# Minibinder design against a Hyellaceae nuclease

Target sequence: MNNPDQKLIEQLELATKDLLWLSETEYPMQVVYWQDENNFTQETLLQQHNYSPDTKITTKEFAAFFTAATKQETWHNEAEQAQVKKYQALVNLMTENLTNIKVYLLGEIEIVAYILGTTQHKAIAGVTTQIVAT

Starting design: SPEEEYQRRRAIARFQIRQLWAMKLAVRRSPLADSPEGKALLAELDAAIDEIMDPLEEDALEVYGDGKEVARSFLQ

The two are predicted to dock like this:
């Protein structure tokens, strides 16, 4: 079966390879894709992660979520500089290929983050990670 | 150099802090999370984190002119 967004998915997977989100835990950035946007709901995400239907869902602006991850600082070492460049490339790729990008934060303390937008083929695509904030 | 020395100390602190964060998460997942005993343990872990971070913040201020933001920068 041919997916019209297959090239985009492969680009996202390349851009997120070995990329970790740094919170109180270090968790991989992972690609997500729903070919039929009718299958996406916040309730479906909660159920998929075994959260109760009453779990708090917070939204955040796309640029705000990635502010620290995309900012080079003079005190960054080589590994930190490289990670910033990878996040900058990921953000550019998502901005160029997705519309209406939103950040959904599921839960508190142990948070599942989804950063999702719409493809030109009306699918839902983006990335997910896990965040710990005790 | 002072910057290299600071970065080595920061790497050690980062390792220690991540262990303490893992312990805090374990307490919050446990049945003790809301008990007085669990709250006391979380406070002790927070104090241990501060003991590691306070000297690092002082060193960051001397090396880079901004202590708290630089020292705690291994979070996104």
């Amino acid at each position: 079966m041919n997916n019209p967004d297959q090239k985009l998915i492969e680009q996202l997977e390349l851009a997120t390879k070995d990329l970790l989100w740094l919170s109180e835990t270090e968790y991989p950035m992972q690609v997500v894709y729903w070919q039929d946007e009718n299958n996406f709901t916040q309730e479906t995400l909660l159920q998929q992660h075994n959260y109760s239907p009453d779990t708090k869902i917070t939204t955040k602006e796309f640029a705000a979520f990635f502010t620290a991850a995309t900012k080079q600082e003079t005190w960054h070492n080589e590994a930190e500089q490289a990670q910033v460049k990878k996040y900058q490339a990921l953000v550019n790729l998502m901005t160029e290929n997705l519309t209406n990008i939103k950040v959904y934060l599921l839960g508190e303390i142990e948070i599942v983050a989804y950063i999702l937008g719409t493809t030109q083929h009306k699918a839902i695509a983006g990335v997910t990670t896990q965040i710990v904030a005790t | 150099s002072p910057e290299e020395e600071y970065q080595r100390r920061r790497a050690i602190a980062r390792f220690q802090i991540r262990q303490l964060w893992a312990m805090k998460l374990a307490v919050r997942r446990s049945p003790l999370a809301d008990s007085p005993e669990g709250k006391a343990l979380l406070a002790e872990l927070d104090a241990a984190i501060d003991e590691i971070m306070d000297p690092l913040e002082e060193d960051a201020l001397e090396v880079y002119g901004d202590g708290k933001e630089v020292a705690r920068s291994f979070l996104q």

All structures and binding outcomes described here come from computation, not experiment.

## Y to F at position 6, R to Q at position 18

This trial gives a better predicted binder, which becomes the working design. In the first helix, F6 grazes target W75, where Y6 had no stable contact. R18 formed a salt bridge with target E26 and a hydrogen bond to the target S23 backbone; Q18 only hydrogen-bonds to E26. Binder E69 also gains contact with target W75, so improved burial of that ring may contribute.

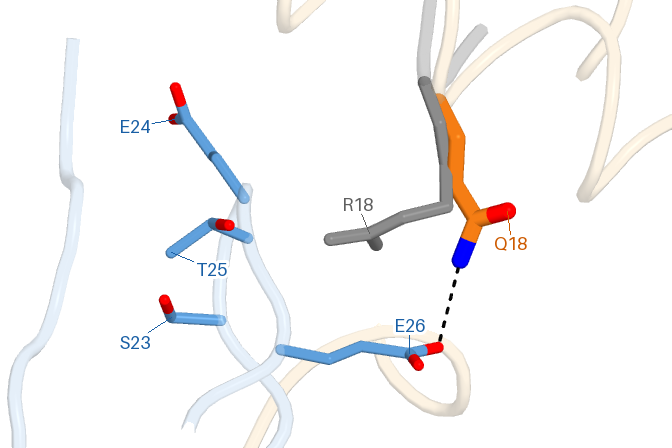
R to Q at position 18 near target S23, E24, T25 and E26, with the old side chain gray, the new one orange and target residues blue. In every panel, a dashed line is a polar contact in that particular model; a bond that most other predictions lack is treated as absent in the text.

## R to K at position 14, W to F at position 21

Predicted binding by this variant trails that of the working design. Both first-helix replacements preserve their contacts: K14 pairs with target E26, and F21 rests against target E24. The losses appear in the binder's tail, where L75 leaves target E24 and Q76 drops a hydrogen bond to the target L22 backbone.

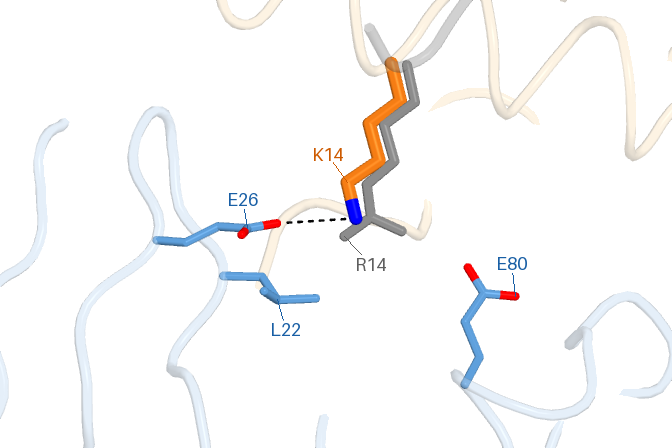
R to K at position 14, with target L22, E26 and E80.

## R to E at position 29, D to G at position 66

The predicted outcome is a loss of affinity. E29 turns the first helix's salt bridge with target E110 into a meeting of negative charges. G66 removes a similar repulsion between the binder loop and target E73, but the broken bridge probably outweighs that relief.

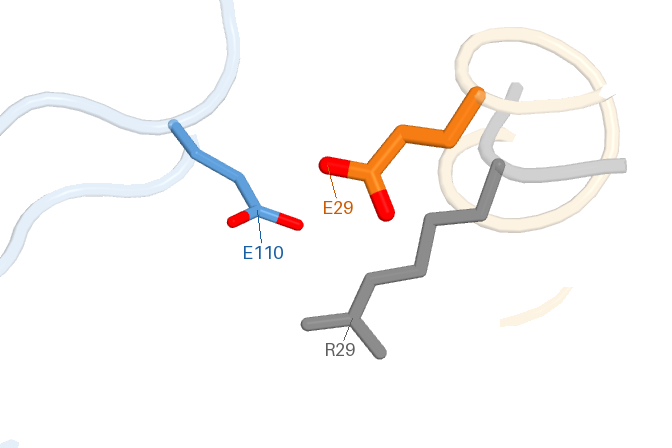
R to E at position 29, with target E110.

## W to Y at position 21, L to W at position 25

In this variant, the modelled interaction is greatly weakened. Y21 still meets target E24. L25 lay against target E110, V132 and T134, whereas W25 misses T134, and neighboring binder K24 loses its nonpolar contact there too. The large ring may fit this patch poorly, although Y21 could share responsibility.

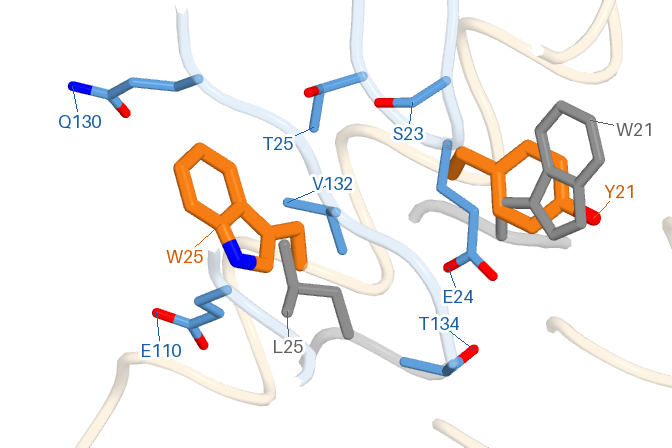
L to W at position 25 and W to Y at position 21, with target S23, E24, T25, E110, Q130, V132 and T134.

## R to E at position 14, W to R at position 21

With these replacements, recognition is expected to deteriorate sharply. No reliable bound arrangement emerges, so the new contacts are unknown. E14 plausibly repels target E26, the former salt-bridge partner of R14, while R21 removes the aromatic surface that covered target E24.

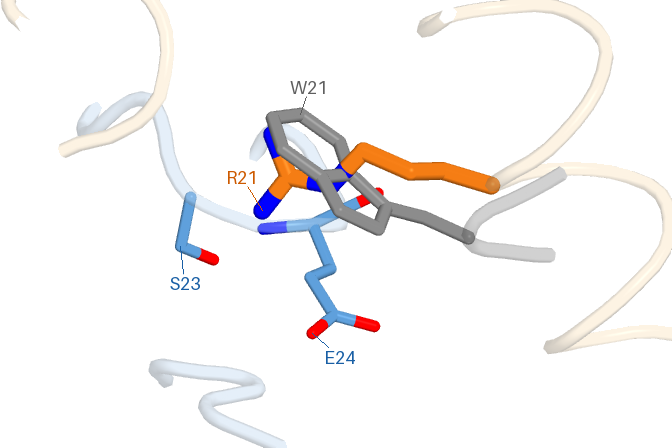
W to R at position 21, with target S23 and E24.

## L to F at position 25, R to L at position 28, S to R at position 73

This trial yields a binder predicted to grip far less firmly than the working design. F25 adds contact with target I109, and loop residue R73 gains a salt bridge with target E73. However, L28 cannot reproduce the hydrogen bond from R28 to the target T134 backbone. Binder Q18 and R29 also lose their polar links to target E26 and E110, which the added contacts apparently fail to offset.

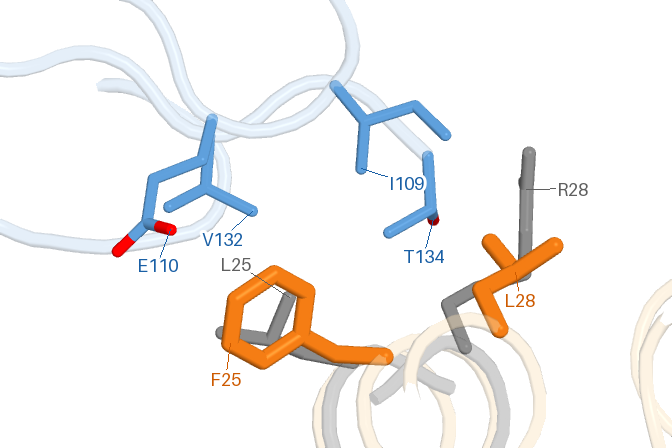
L to F at position 25 and R to L at position 28, with target I109, E110, V132 and T134.

## R to K at position 14, E to D at position 69, L to S at position 75

The result is a better predicted binder, and all three replacements enter the working design. K14 retains the bridge to target E26. In the tail, D69 gives up contact with target W75 and lies near negatively charged target E73, while S75 keeps target S23 but loses E24. A new backbone hydrogen bond from binder K68 to target W75 may help; the replaced side chains do not themselves explain the gain.

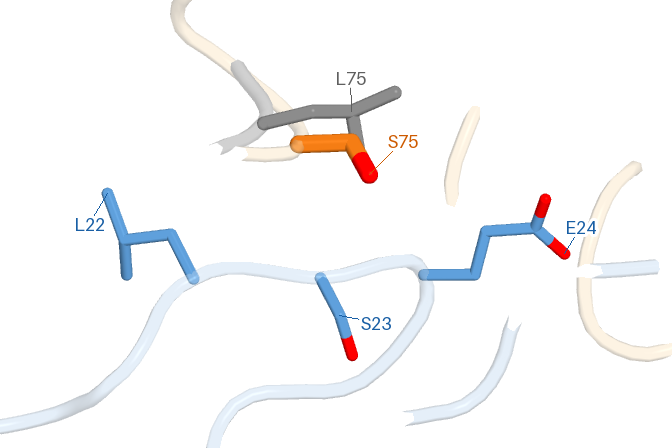
L to S at position 75, with target L22, S23 and E24.

## F to Y at position 6, R to Q at position 10

Predicted binding falls far behind that of the working design. R10, in the first helix, lay against target W75 and formed a salt bridge with target E80; shorter, neutral Q10 does neither. Y6 loses the light touch on target W75, and binder Q7 loses its hydrogen bond to that residue's backbone, suggesting this end of the helix loosens.

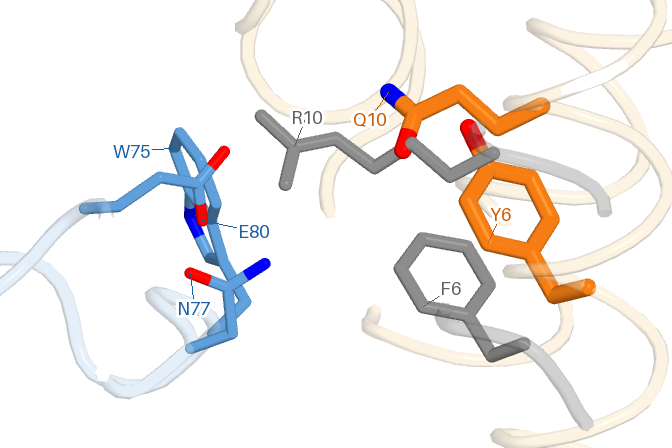
R to Q at position 10 and F to Y at position 6, with target W75, N77 and E80.

## K to P at position 24, F to Y at position 74

A large loss of affinity is predicted, with no dependable placement of the binder. K24 touched and hydrogen-bonded to target T134, whereas tail residue F74 only brushed target L22 and S23. Proline lacks the lysine's amine and tends to disrupt helices, making it the likelier cause.

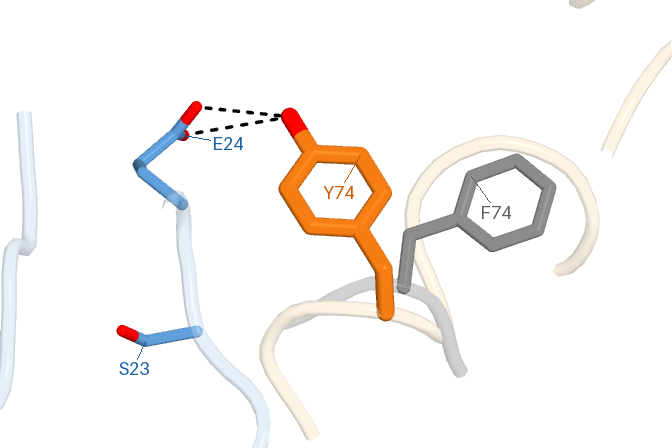
F to Y at position 74, with target S23 and E24.

## R to Q at position 28, F to Y at position 74

The modelled interaction is roughly preserved, and the working design stays unchanged. Q28 maintains the contacts of R28 with target I109 and T134. Y74 now settles among target W21, L22, A68, A69 and Y87, with a backbone hydrogen bond to L22, while binder Q18 loses its bond to target E26. Tolerance of Y74 here further implicates proline in the preceding trial.

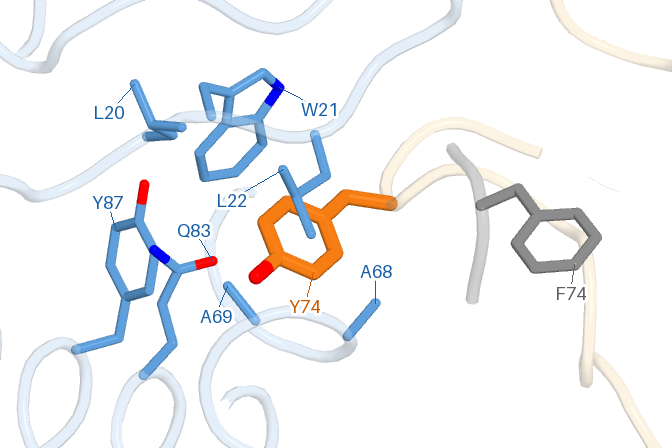
F to Y at position 74, with the old binder overlaid on the new pose, near target L20, W21, L22, A68, A69, Q83 and Y87.

## W to Y at position 21, S to I at position 75

Should both replacements be made, predicted recognition declines steeply. Y21 and I75 retain contact with target E24 and S23, respectively, so local contacts explain little. Farther away, binder R10 stops touching target W75 and binder Y64 leaves target T74. Both variants carrying Y21 fare badly, but neither isolates it.

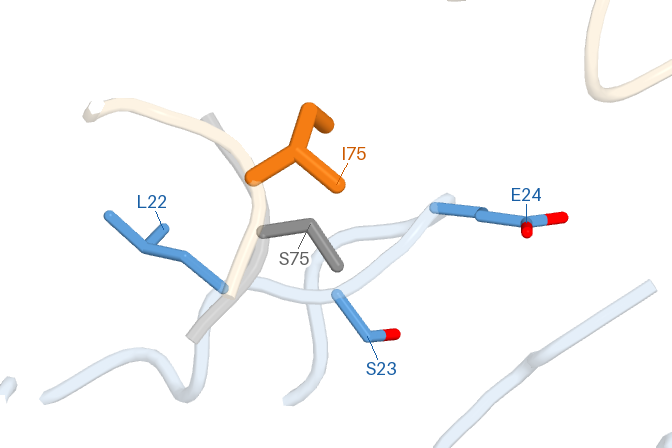
S to I at position 75, with target L22, S23 and E24.

## K to Y at position 24, R to N at position 28

This pair is expected to hold the target much less firmly, and its bound position is uncertain. K24 and R28 both reached target T134, with R28 also covering target I109. A bulky ring and a short amide may be poor substitutes for these long, flexible, positive side chains.

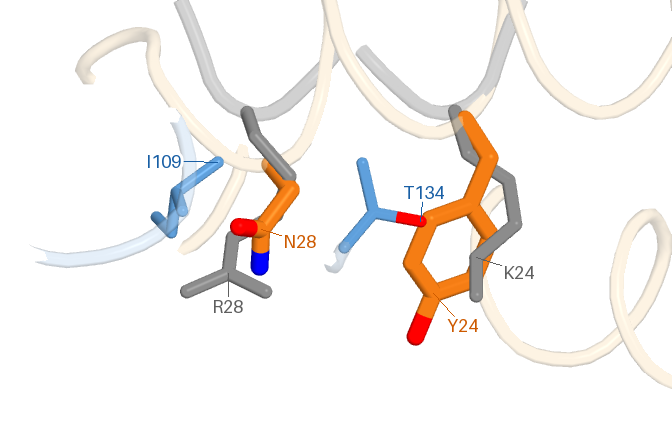
R to N at position 28 and K to Y at position 24, overlaid on the earlier pose, with target I109 and T134.

## F to G at position 6, K to W at position 24, D to E at position 69

These replacements give a much worse predicted binder, without a trustworthy pose. G6 removes the ring beside target W75 and may destabilize the helix, while W24 removes the amine available to target T134. E69, which keeps the negative charge, occurred in earlier working designs and seems less suspect.

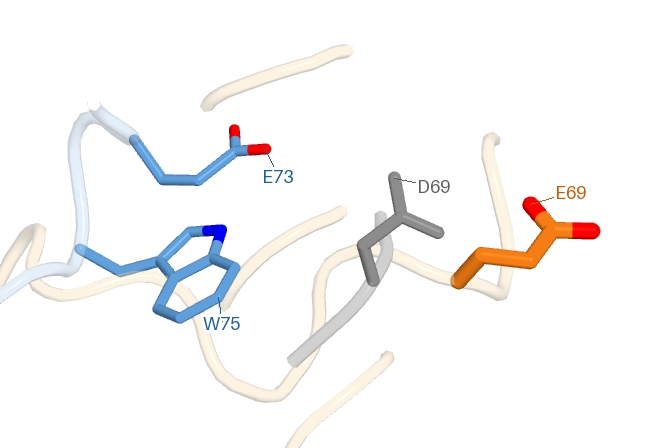
D to E at position 69, overlaid on the earlier pose, with target E73 and W75.

## Y to P at position 64, D to E at position 69

Predicted binding trails that of the working design. Y64, in the second helix, covered target T74 and W75; P64 merely skims T74. E69 moves clear of target E73 and brushes target W75, but binder R10 and K68 lose their contacts with that tryptophan. Reduced enclosure of the ring probably accounts for the decline.

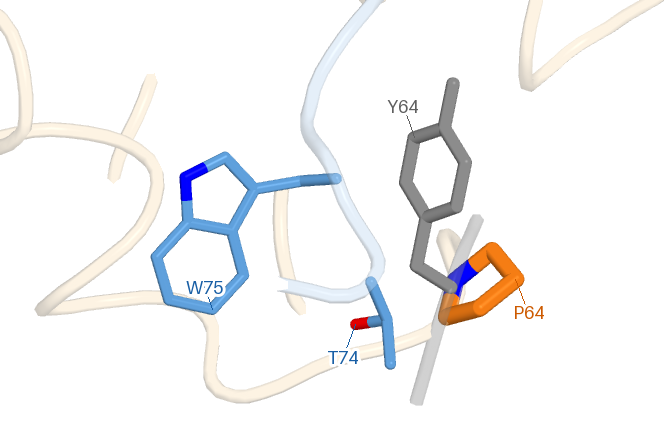
Y to P at position 64, with target T74 and W75.

## K to L at position 24, R to K at position 29

The computed outcome is lower affinity. K29 preserves the salt bridge with target E110. L24 still touches target T134 but cannot hydrogen-bond through its side chain, which is the more evident deficit.

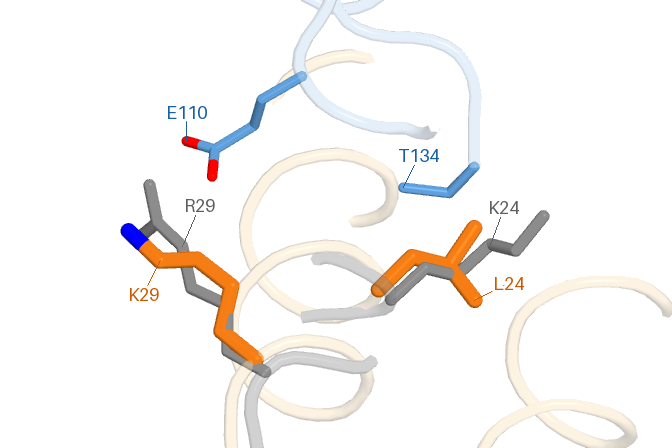
R to K at position 29 and K to L at position 24, with target E110 and T134.

## V to E at position 70, S to L at position 75

In this variant, the predicted interaction is weakened and the binder shifts. V70 touched target W75 and S75 touched target S23; neither replacement holds a lasting contact. Binder K14 switches from target E26 to E80. Placing a charge where valine met an aromatic ring may drive the rearrangement.

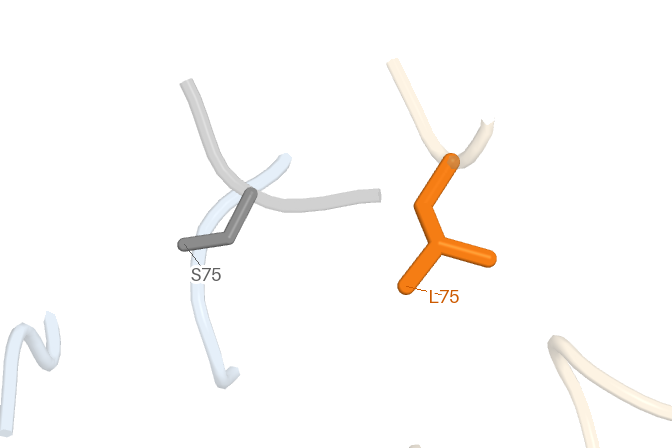
S to L at position 75, with the old binder overlaid on the new pose and no target residue close enough to draw.

## I to V at position 17, W to F at position 21

With this pair, recognition is predicted to improve, and both replacements are kept. First-helix position 17 has no stable target contact before or after, and F21 still lies against target E24. Binder F6 engages target W75 more fully and binder S75 hydrogen-bonds to the target E24 backbone, although Q18 loses its bond to target E26. F21 and K14 fared worse together earlier, so their effects appear to depend on the surrounding sequence.

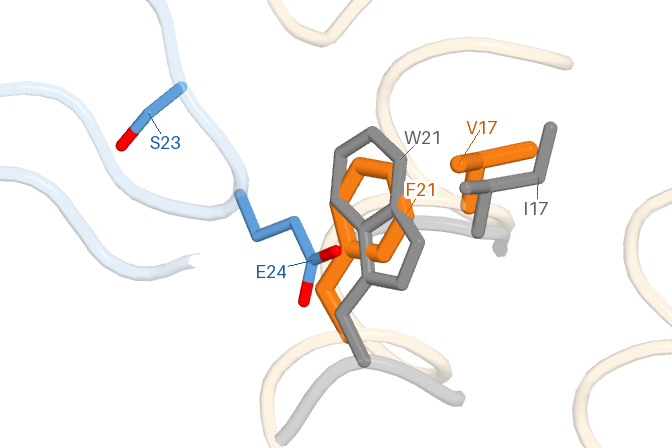
W to F at position 21 and I to V at position 17, with target S23 and E24.

## Final design

The last variant is the best overall, with a confidently modelled interface and far better predicted binding than the start. It carries F6, K14, V17, Q18, F21, D69 and S75.

Final sequence: SPEEEFQRRRAIAKFQVQQLFAMKLAVRRSPLADSPEGKALLAELDAAIDEIMDPLEEDALEVYGDGKDVARSFSQ

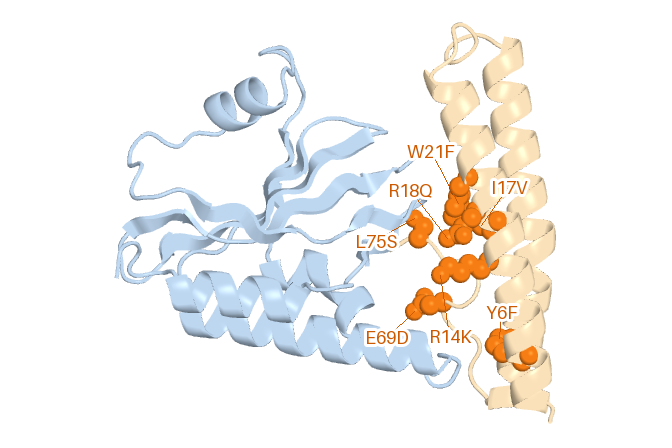
The final complex, with the target pale blue, the binder pale orange and side chains differing from the start as orange spheres.

## What the predictions favor

Because every trial combines replacements, individual preferences remain inferences. The predictions favor positive residues at binder positions 10, 14 and 29, facing target E80, E26 and E110. Target W75 is best enclosed by binder F6, R10, Y64, V70 and S73, with hydrogen bonds from Q7 and K68.

Around target T134, the favored binder residues are a hydrogen-bonding K24, a moderately sized hydrophobic L25, and R or Q at position 28. F or W at binder position 21 covers target E24. In the tail, small, polar S75 suits target S23 and E24, while Q76 pairs with the target L22 backbone.

The predictions disfavor acidic residues at binder positions 14, 29 and 70, loss of R10 or K24, aromatic bulk at position 25, Y or R at position 21, and proline at helical positions 24 and 64.